# Designing a minibinder for a Rhodospirillales response regulator

The surface this binder covers combines a helical face, where leucines lie among charged and polar side chains, with a neighbouring loop whose backbone is open to hydrogen bonding. It belongs to a two-component system response regulator from Rhodospirillales.

The target sequence, possibly one domain of the protein: MAKTILVIEHNKLHLKLFNDILQANSFNTVLTSDERKAIELAKAHYPDLIIMGIRMPSLSDLDTTKLIKSEDDLKEIPIIAVTALTMKDDERNICDSGCDAYIKKPISVVPFIKTIQDFLR

The 68-residue starting binder: MRTILFKLPPDMTEDQLQRYGAAVLSEIKRRRPRFRISRIEEGDNGYRVTYENDDGDELIVEIQRPPQ

Predicted complex (target, then binder):
């Protein structure tokens, strides 16, 4: 059974790239460039994993992660943050938001897919 | 190894650059279906996407606004 991944990413080029990468690896995808739709889409599709692109500094992306983890029927869904970390404070803020893992930009596809597969095992 | 450079107007907004980049990448996927994305880089002036095929050939697509 193909797994479904919800991708939340404001950068439209990265959103396209993540979709292409994930589909090439046999994942179904649900996409949004608007984090305000994250809860609605998660409840409509109940994805197996969520990829959250983090803009730095962005309170709304981290708040969205916290909101997803506060929902009883969504909180078990793994959330992987994807970010261009430049400082230790950013890592701490991402961890404090409740994300299950983070992946640093630039993105190498093999490790990116490996991390996703590890959470879906 | 082959590099394709798309030089964009310096006054293009970040959103316009992202939308144009997505369109370029869609065309690359259509024209070069045996190439798969292997690496995504973002720099000060734009984006660099590396593709590979099964033969080990690399295709690098750069989408850049010129400096200044």
């Amino acid at each position: 059974m193909a797994k479904t991944i919800l991708v939340i990413e404001h950068n439209k080029l990265h959103l396209k790239l993540f979709n292409d990468i994930l589909q090439a690896n046999s994942f179904n995808t649900v996409l949004t460039s608007d984090e305000r739709k994250a809860i609605e889409l998660a409840k409509a599709h109940y994805p197996d994993l969520i990829i959250m692109g983090i803009r730095m500094p962005s309170l709304s992306d981290l708040d969205t992660t916290k909101l997803i983890k506060s929902e009883d029927d969504l909180k078990e869904i793994p959330i992987i943050a994807v970010t261009a970390l430049t400082m230790k404070d950013d890592e701490r803020n991402i961890c404090d938001s409740g994300c299950d893992a983070y992946i640093k930009k630039p993105i190498s596809v093999v490790p990116f897919i490996k991390t996703i597969q590890d959470f879906l095992r | 190894m082959r590099t394709i450079l798309f030089k964009l107007p310096p006054d293009m907004t970040e959103d316009q650059l992202q939308r144009y980049g997505a369109a370029v990448l869609s065309e690359i996927k259509r024209r070069r279906p045996r190439f798969r994305i292997s690496r995504i880089e973002e720099g000060d002036n734009g984006y660099r996407v590396t593709y590979e095929n099964d033969d080990g050939d690399e295709l690098i697509v750069e989408i850049q606004r010129p400096p200044q």

All structures and outcomes here are computed predictions, untested by experiment. Each mutant is made from, and compared with, the current lead, meaning the best design so far. Residues belong to the binder unless marked as the target's.

## Tryptophan in place of Glu42

Glu42, on the second strand, rests against target His14. What does tryptophan here do to the interaction?

It loosens the predicted interaction and is dropped. Trp42 hydrogen-bonds to target His14 and reaches target Phe18, Lys105 and Ile107, but Ile37 and Arg39 each lose a contact. The bulky ring may unseat the strand, or the acid may be missed.

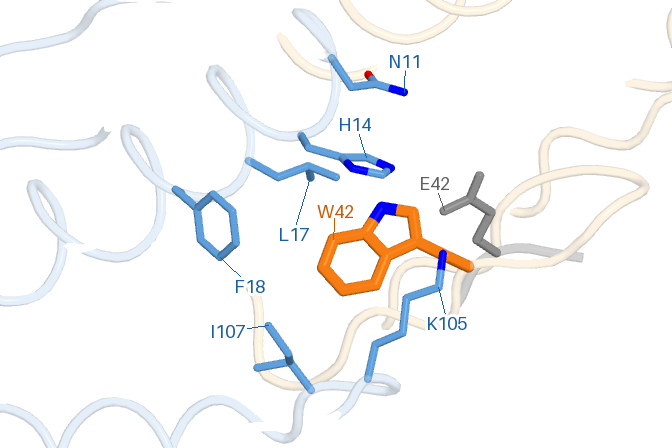
Tryptophan (orange) in place of Glu42 (gray), with target residues including His14, Phe18 and Lys105 in blue. Only one of the repeated predictions is pictured each time, with dashes for its possible hydrogen bonds; a bond that most other predictions lack is treated as absent in the text.

## Lysine in place of Glu14, arginine in place of Ile40

Glu14, on the first helix, grazes target Asn11. Ile40, on the second strand, lies against target Leu17 and Ile107, pairing backbones with the latter. Do these substitutions impair binding?

Yes, predicted binding is severely impaired, and the lead stands. No reliable pose emerges. Burying a charge among hydrophobic residues is probably costly, though either substitution could be responsible.

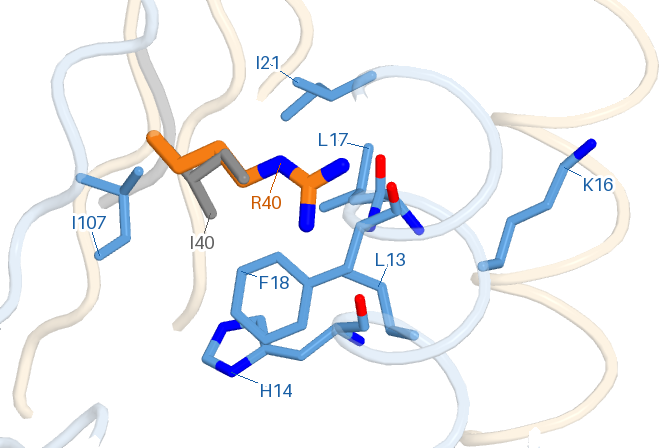
Arginine in place of Ile40, overlaid on the earlier pose near target Leu17 and Ile107.

## Lysine in place of Glu42, phenylalanine in place of Tyr47

Glu42 touches target His14. Tyr47, on the third strand, hydrogen-bonds to target Asn11 and meets target Leu13 and His14. In which direction does this pair push binding?

Steeply downward in the model, so it is discarded. The binder cannot be placed with confidence. The reversed charge, the missing hydroxyl or both may explain this.

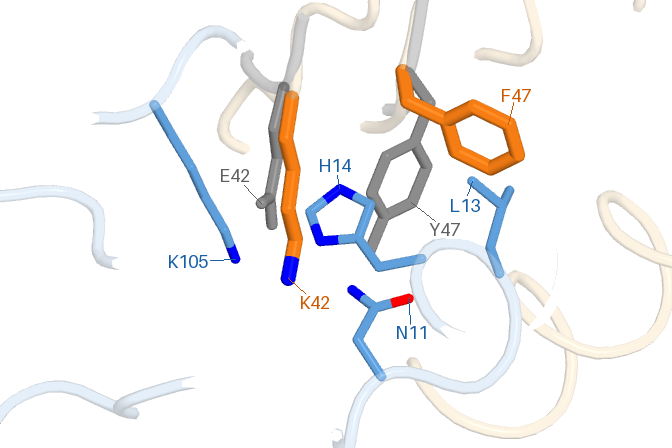
Lys42 and Phe47 substitutions, overlaid on the earlier pose near target Asn11, His14 and Lys105.

## Proline in place of Gly21, leucine in place of Tyr47

Gly21, in the helix, only brushes target Leu13, while Tyr47 spans target Asn11, Leu13 and His14. What happens to the interaction?

It is predicted to loosen, and neither substitution stays. Both new residues touch target Leu13, and Leu47 reaches target Leu17, but the tyrosine's hydrogen bond disappears, as do contacts made by Asp15, Leu25 and Ile37. Proline may also distort the helix.

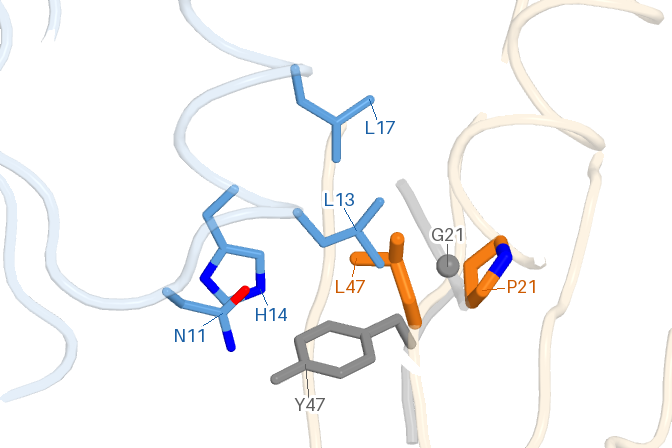
Pro21 and Leu47 substitutions, with target Asn11, Leu13, His14 and Leu17.

## Glutamate in place of Gln18, alanine in place of Arg19

On the helix, Gln18 touches target Asn11 and hydrogen-bonds to the backbone of target Lys12. Arg19 holds a like charge near that lysine. Does replacing them impair binding?

Yes, modelled binding is impaired, so the lead remains. Glu18 keeps the backbone bond and adds a hydrogen bond to target Asn11, while Ala19 makes no lasting contact. Asp15 loses its salt bridge to target Lys12, which may outweigh the gain.

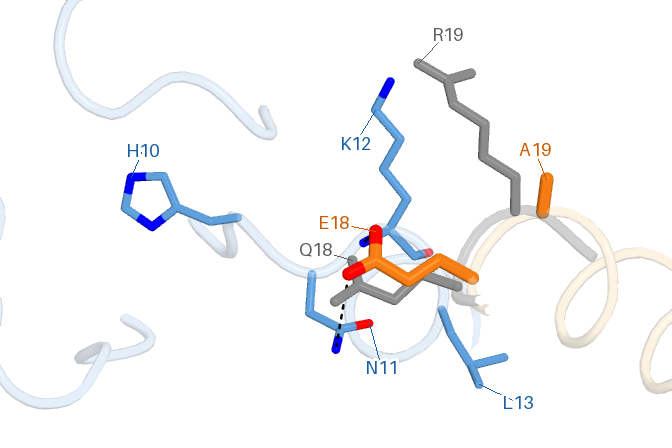
Glu18 and Ala19 substitutions, beside target Asn11, Lys12 and Leu13.

## Arginine in place of Gln18, glycine in place of Glu42

Gln18 engages target Asn11 and Lys12, and Glu42 meets target His14. Which way do these substitutions push binding?

Far downward, by prediction, and both are dropped. There is no trustworthy pose to inspect. Arginine might repel target Lys12, while glycine removes an acid and could slacken the strand.

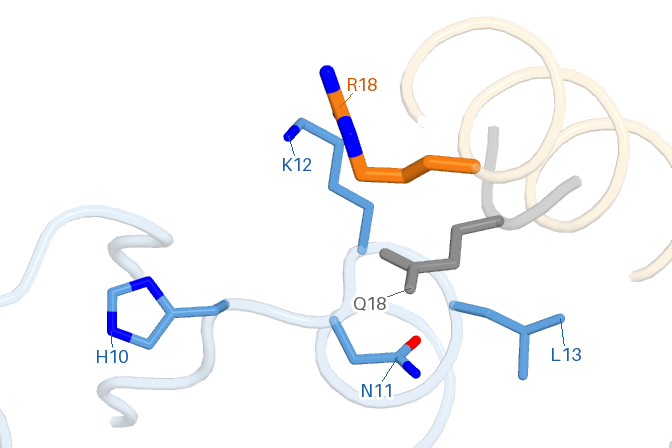
Arginine in place of Gln18, overlaid on the earlier pose near target Asn11 and Lys12.

## Leucine in place of Arg39

Arg39, on the second strand, leans on target Pro106 and hydrogen-bonds to target Ser108. What does leucine do to the interaction?

It tightens the predicted interaction, and this mutant becomes the current lead. Leu39 sits against target Ser108, and Ile37 gains contact with target Val109. Better seating of the strand, or less positive charge, may more than repay the lost hydrogen bond.

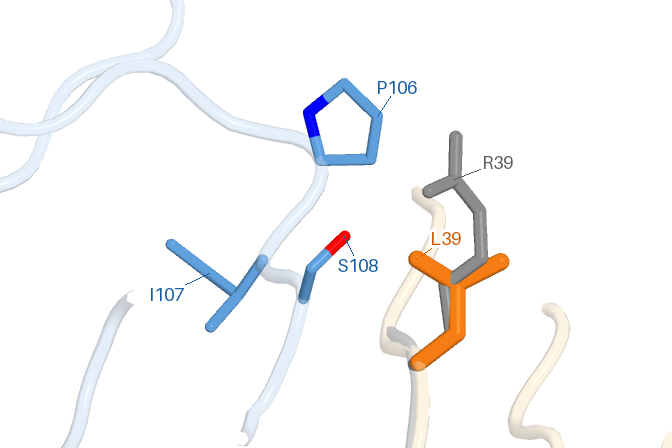
Leucine in place of Arg39, beside target Pro106, Ile107 and Ser108.

## Glutamate in place of Arg19, alanine in place of Ser38

Arg19 lies near target Lys12, and Ser38, on the second strand, pairs backbones with target Val109. Do these substitutions impair binding?

No, they improve predicted binding, and both join Leu39 in the current lead. Glu19 forms a salt bridge with target Lys12 as Asp15 loses its own, and Ala38 keeps the backbone bond. Relief of charge repulsion is a plausible cause, though alanine may contribute.

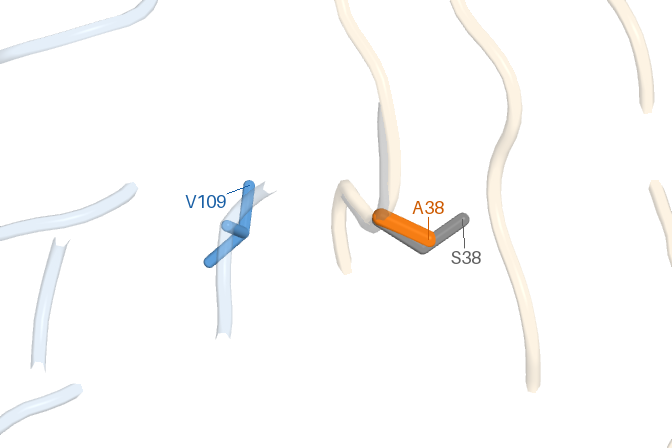
Alanine in place of Ser38, beside target Val109.

## Tyrosine in place of Glu19, arginine in place of Lys29

Glu19 forms a salt bridge with target Lys12. Further along the helix, Lys29 forms one with target Asp20, close to target Lys16. In which direction does binding move?

Downward in the model, leaving the lead unchanged. Tyr19 trades the salt bridge for a hydrogen bond and packing. Arg29 keeps its bridge and its like-charged neighbour. Losing an acid may hurt, but the contacts do not settle the cause.

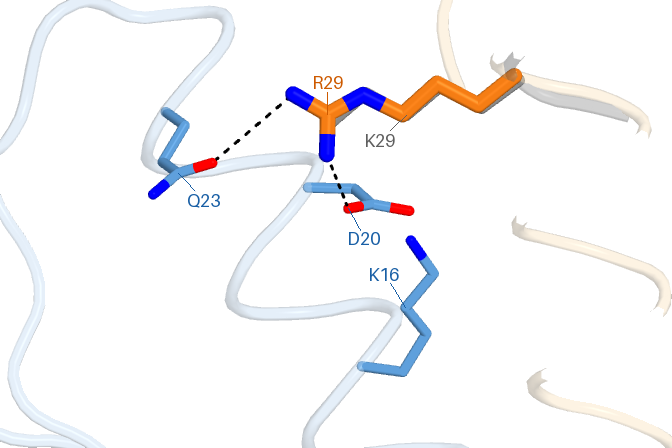
Arginine in place of Lys29, with target Lys16, Asp20 and Gln23.

## Isoleucine in place of Ala22

Ala22, midway along the helix, touches target Lys16. What does isoleucine do to the interaction?

Nothing notable; the predicted interaction holds, and the lead keeps alanine. Ile22 also reaches target Lys12 and Leu13, but the Glu19 salt bridge goes and Ile37 leaves target Leu17. Gains and losses appear to cancel.

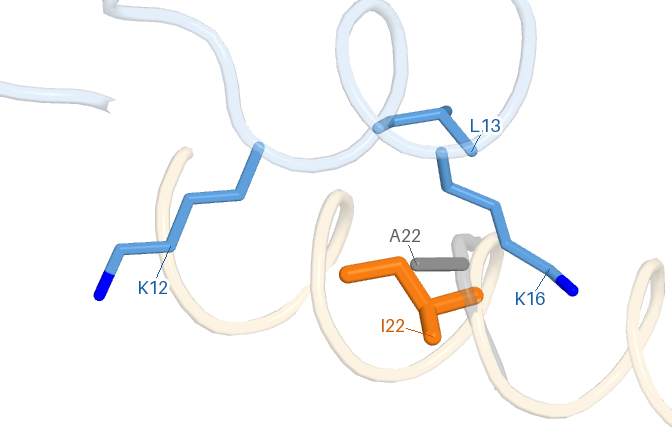
Isoleucine in place of Ala22, with target Lys12, Leu13 and Lys16.

## Lysine in place of Glu42

In the current lead, Glu42 forms a salt bridge with target Lys105. Does lysine here impair binding?

Yes, computed binding is greatly impaired, and the mutant is set aside. No dependable pose is found. Attraction to target Lys105 presumably becomes repulsion, which could also explain the earlier pairing with Phe47.

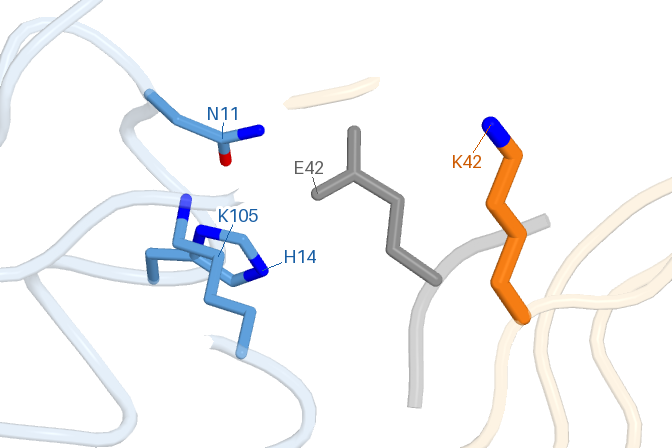
Lysine in place of Glu42, overlaid on the earlier pose near target His14 and Lys105.

## Proline in place of both Lys29 and Leu39

Lys29 pairs with target Asp20, and Leu39 rests on target Ser108. Which way do two prolines push binding?

Sharply downward, the model predicts, and neither is kept. The binder's placement becomes uncertain. Proline restricts the backbone and lacks an amide hydrogen, so it may disrupt the helix, the strand or both.

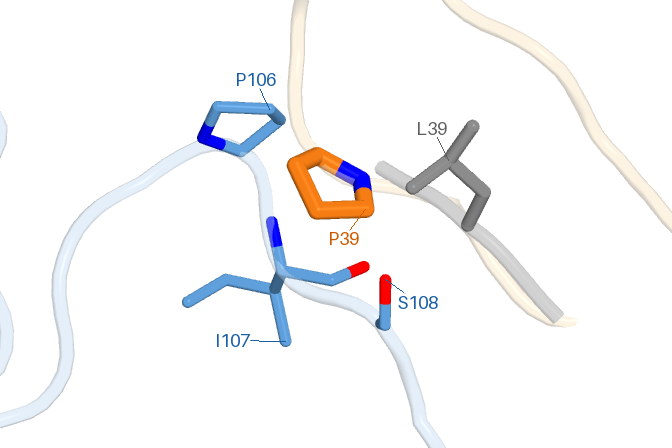
Proline in place of Leu39, overlaid on the earlier pose near target Pro106, Ile107 and Ser108.

## Phenylalanine in place of Ala22, methionine in place of Glu41

Ala22 meets target Lys16, while Glu41, on the second strand, lies against target Pro106. What does this pair do to the interaction?

It greatly loosens the modelled interaction and is discarded. Both contacts persist, so they offer little explanation. A rigid ring or the loss of negative charge might be responsible.

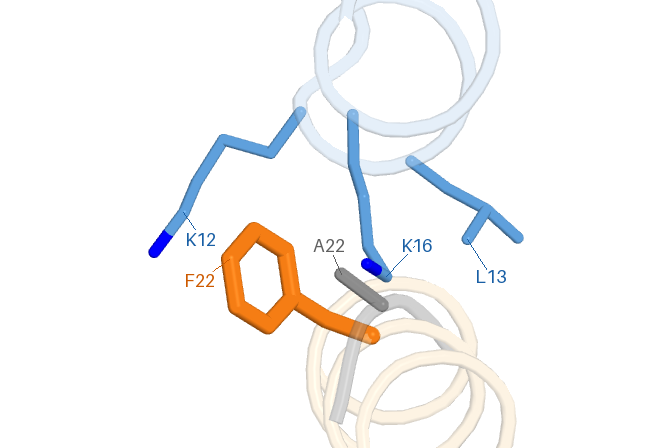
Phenylalanine in place of Ala22, with target Lys12, Leu13 and Lys16.

## Alanine in place of Glu14, arginine in place of Ala22

Glu14 skims target Asn11, and Ala22 touches target Lys16. Do these substitutions impair binding?

Yes, predicted binding suffers badly, and the lead stands. Ala14 has no stable contact, Arg22 spreads over target Lys12, Leu13 and Lys16, and the Glu19 salt bridge is lost. Both substitutions make the binder more positive, which probably suits this lysine-bearing surface poorly.

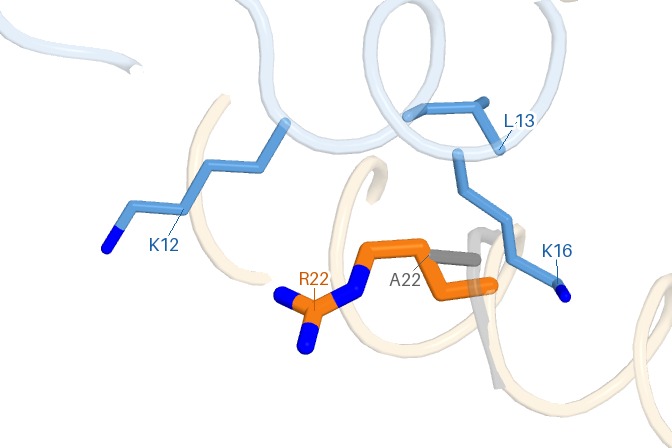
Arginine in place of Ala22, with target Lys12, Leu13 and Lys16.

## Lysine in place of Glu14

Glu14 sits at the interface's edge, scarcely reaching target Asn11. In which direction does lysine alone push binding?

Far downward in the prediction, so glutamate stays. Lys14 finds no steady partner, and the contacts do not explain the fall. Longer-range repulsion is one possibility. The earlier loss with Arg40 therefore cannot be pinned on that arginine.

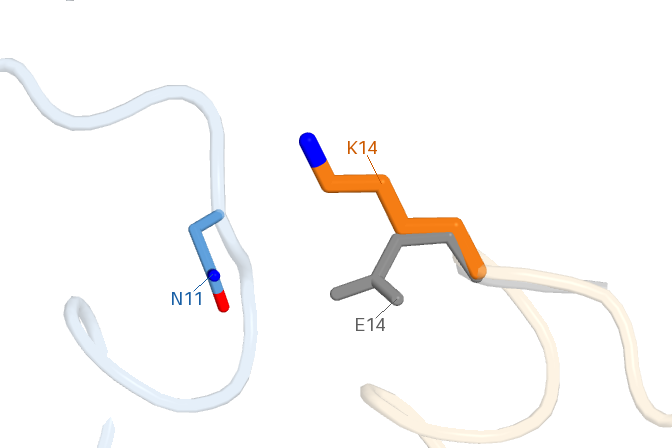
Lysine in place of Glu14, near target Asn11.

## Phenylalanine in place of Glu19

Glu19 pairs its charge with target Lys12. What does phenylalanine do to the interaction?

Little; the interaction is expected to hold, and the lead keeps glutamate. Phe19 makes no persistent contact, so the salt bridge seems dispensable. Removing Arg19 may have mattered more than adding the acid.

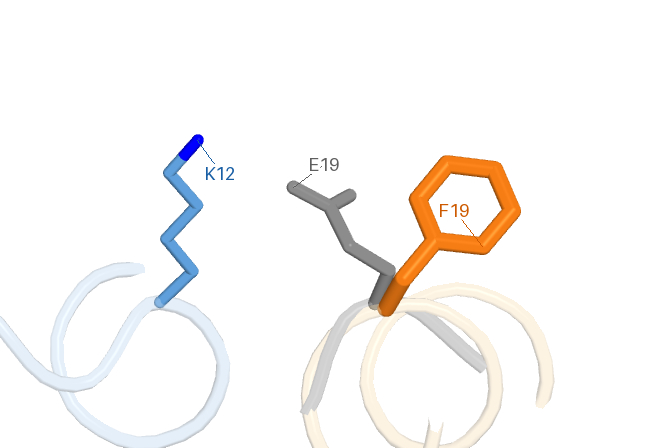
Phenylalanine in place of Glu19, near target Lys12.

## Methionine in place of Ala22, aspartate in place of Glu42

Ala22 touches target Lys16, and Glu42 bridges to target Lys105. Does this pair impair binding?

No, it improves predicted binding, and both substitutions enter the current lead. Met22 covers target Lys12, Leu13 and Lys16. Asp42 hydrogen-bonds to target His14, and the salt bridges from positions 19 and 42 lapse. Flexible, uncharged packing and a retained acid may explain the gain, but neither substitution is tested alone.

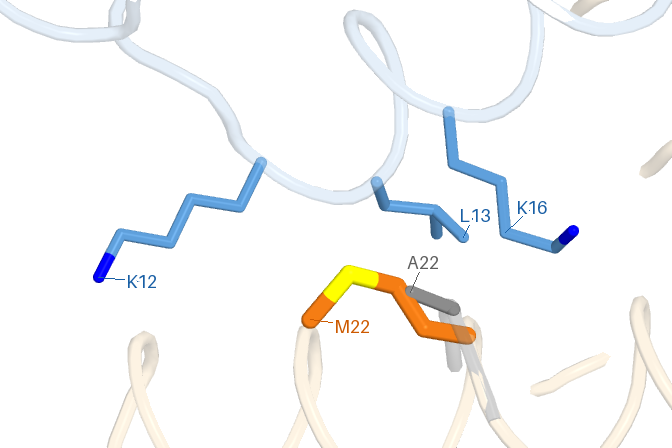
Methionine in place of Ala22, with target Lys12, Leu13 and Lys16.

## Valine in place of Ala38, aspartate in place of Leu39

Ala38 pairs backbones with target Val109, and Leu39 lies on target Ser108. Which way does binding go?

Steeply downward in the model, so both are dropped. Val38 keeps the backbone bond, but Asp39 hardly reaches the target, and Ile40 shifts its packing from target Ile107 to target Ile21. Aspartate, a poor strand former, may disturb this edge.

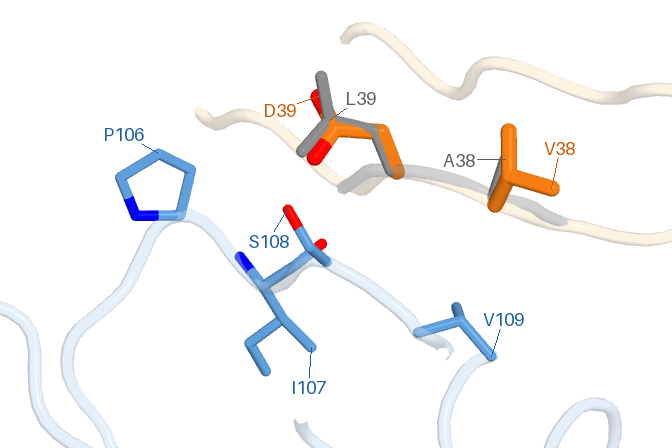
Val38 and Asp39 substitutions, beside target Ile107, Ser108 and Val109.

## Methionine in place of Ile40, leucine in place of Tyr47

Ile40 nestles against target Leu17 and Ile107. Tyr47 hydrogen-bonds to target Asn11 and touches target Leu13 and His14. What do these substitutions do to the interaction?

They loosen the predicted interaction greatly, and neither is kept. Met40 adds contacts with target His14 and Phe18, while Leu47 meets target Leu13 and Leu17 but gives up target Asn11 and His14. Both Leu47 mutants fare poorly, which hints at a need for tyrosine without isolating it.

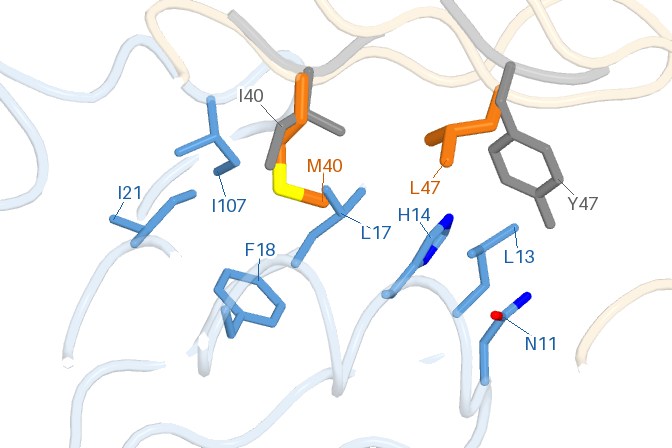
Met40 and Leu47 substitutions, with target Asn11, His14, Leu17 and Ile107.

## The resulting design

The best design carries Glu19, Met22, Ala38, Leu39 and Asp42. It is predicted to bind far better than the starting binder, with a confidently modelled interface.

Its sequence: MRTILFKLPPDMTEDQLQEYGMAVLSEIKRRRPRFRIALIEDGDNGYRVTYENDDGDELIVEIQRPPQ

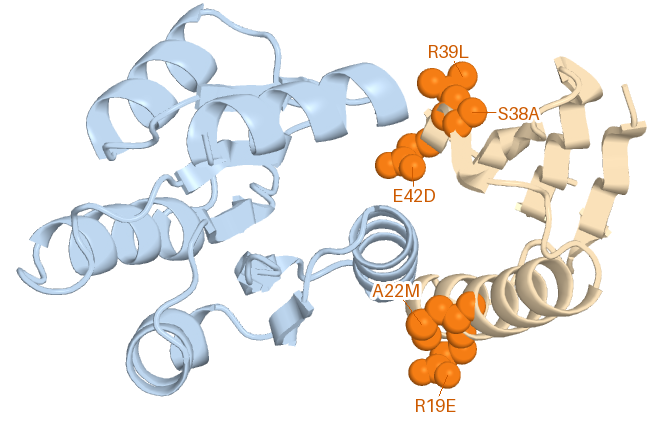
The final complex, with the target pale blue, the binder pale orange and the substituted side chains as orange spheres.

## What this target wants from a binder

The predictions favor a hydrophobic centre, with Leu25, Ile37, Ile40 and Val49 around target Leu17, beside a strand whose positions 38 and 40 pair backbones with target Val109 and Ile107. Leucine suits position 39. Polar anchors surround this centre: Gln18 and Tyr47 near target Asn11, Ser26 at target Lys16, and Lys29 at target Asp20.

They also favor acids at positions 14 and 42, either glutamate or phenylalanine at 19, and flexible methionine at 22, at least alongside Asp42.

The clearest thing to avoid is lysine at 14 or 42. Paired substitutions also caution against proline in the helix or strand, aspartate at 39, phenylalanine or arginine at 22, and replacing Ile40 or Tyr47. Extra contacts alone do not ensure better predicted binding.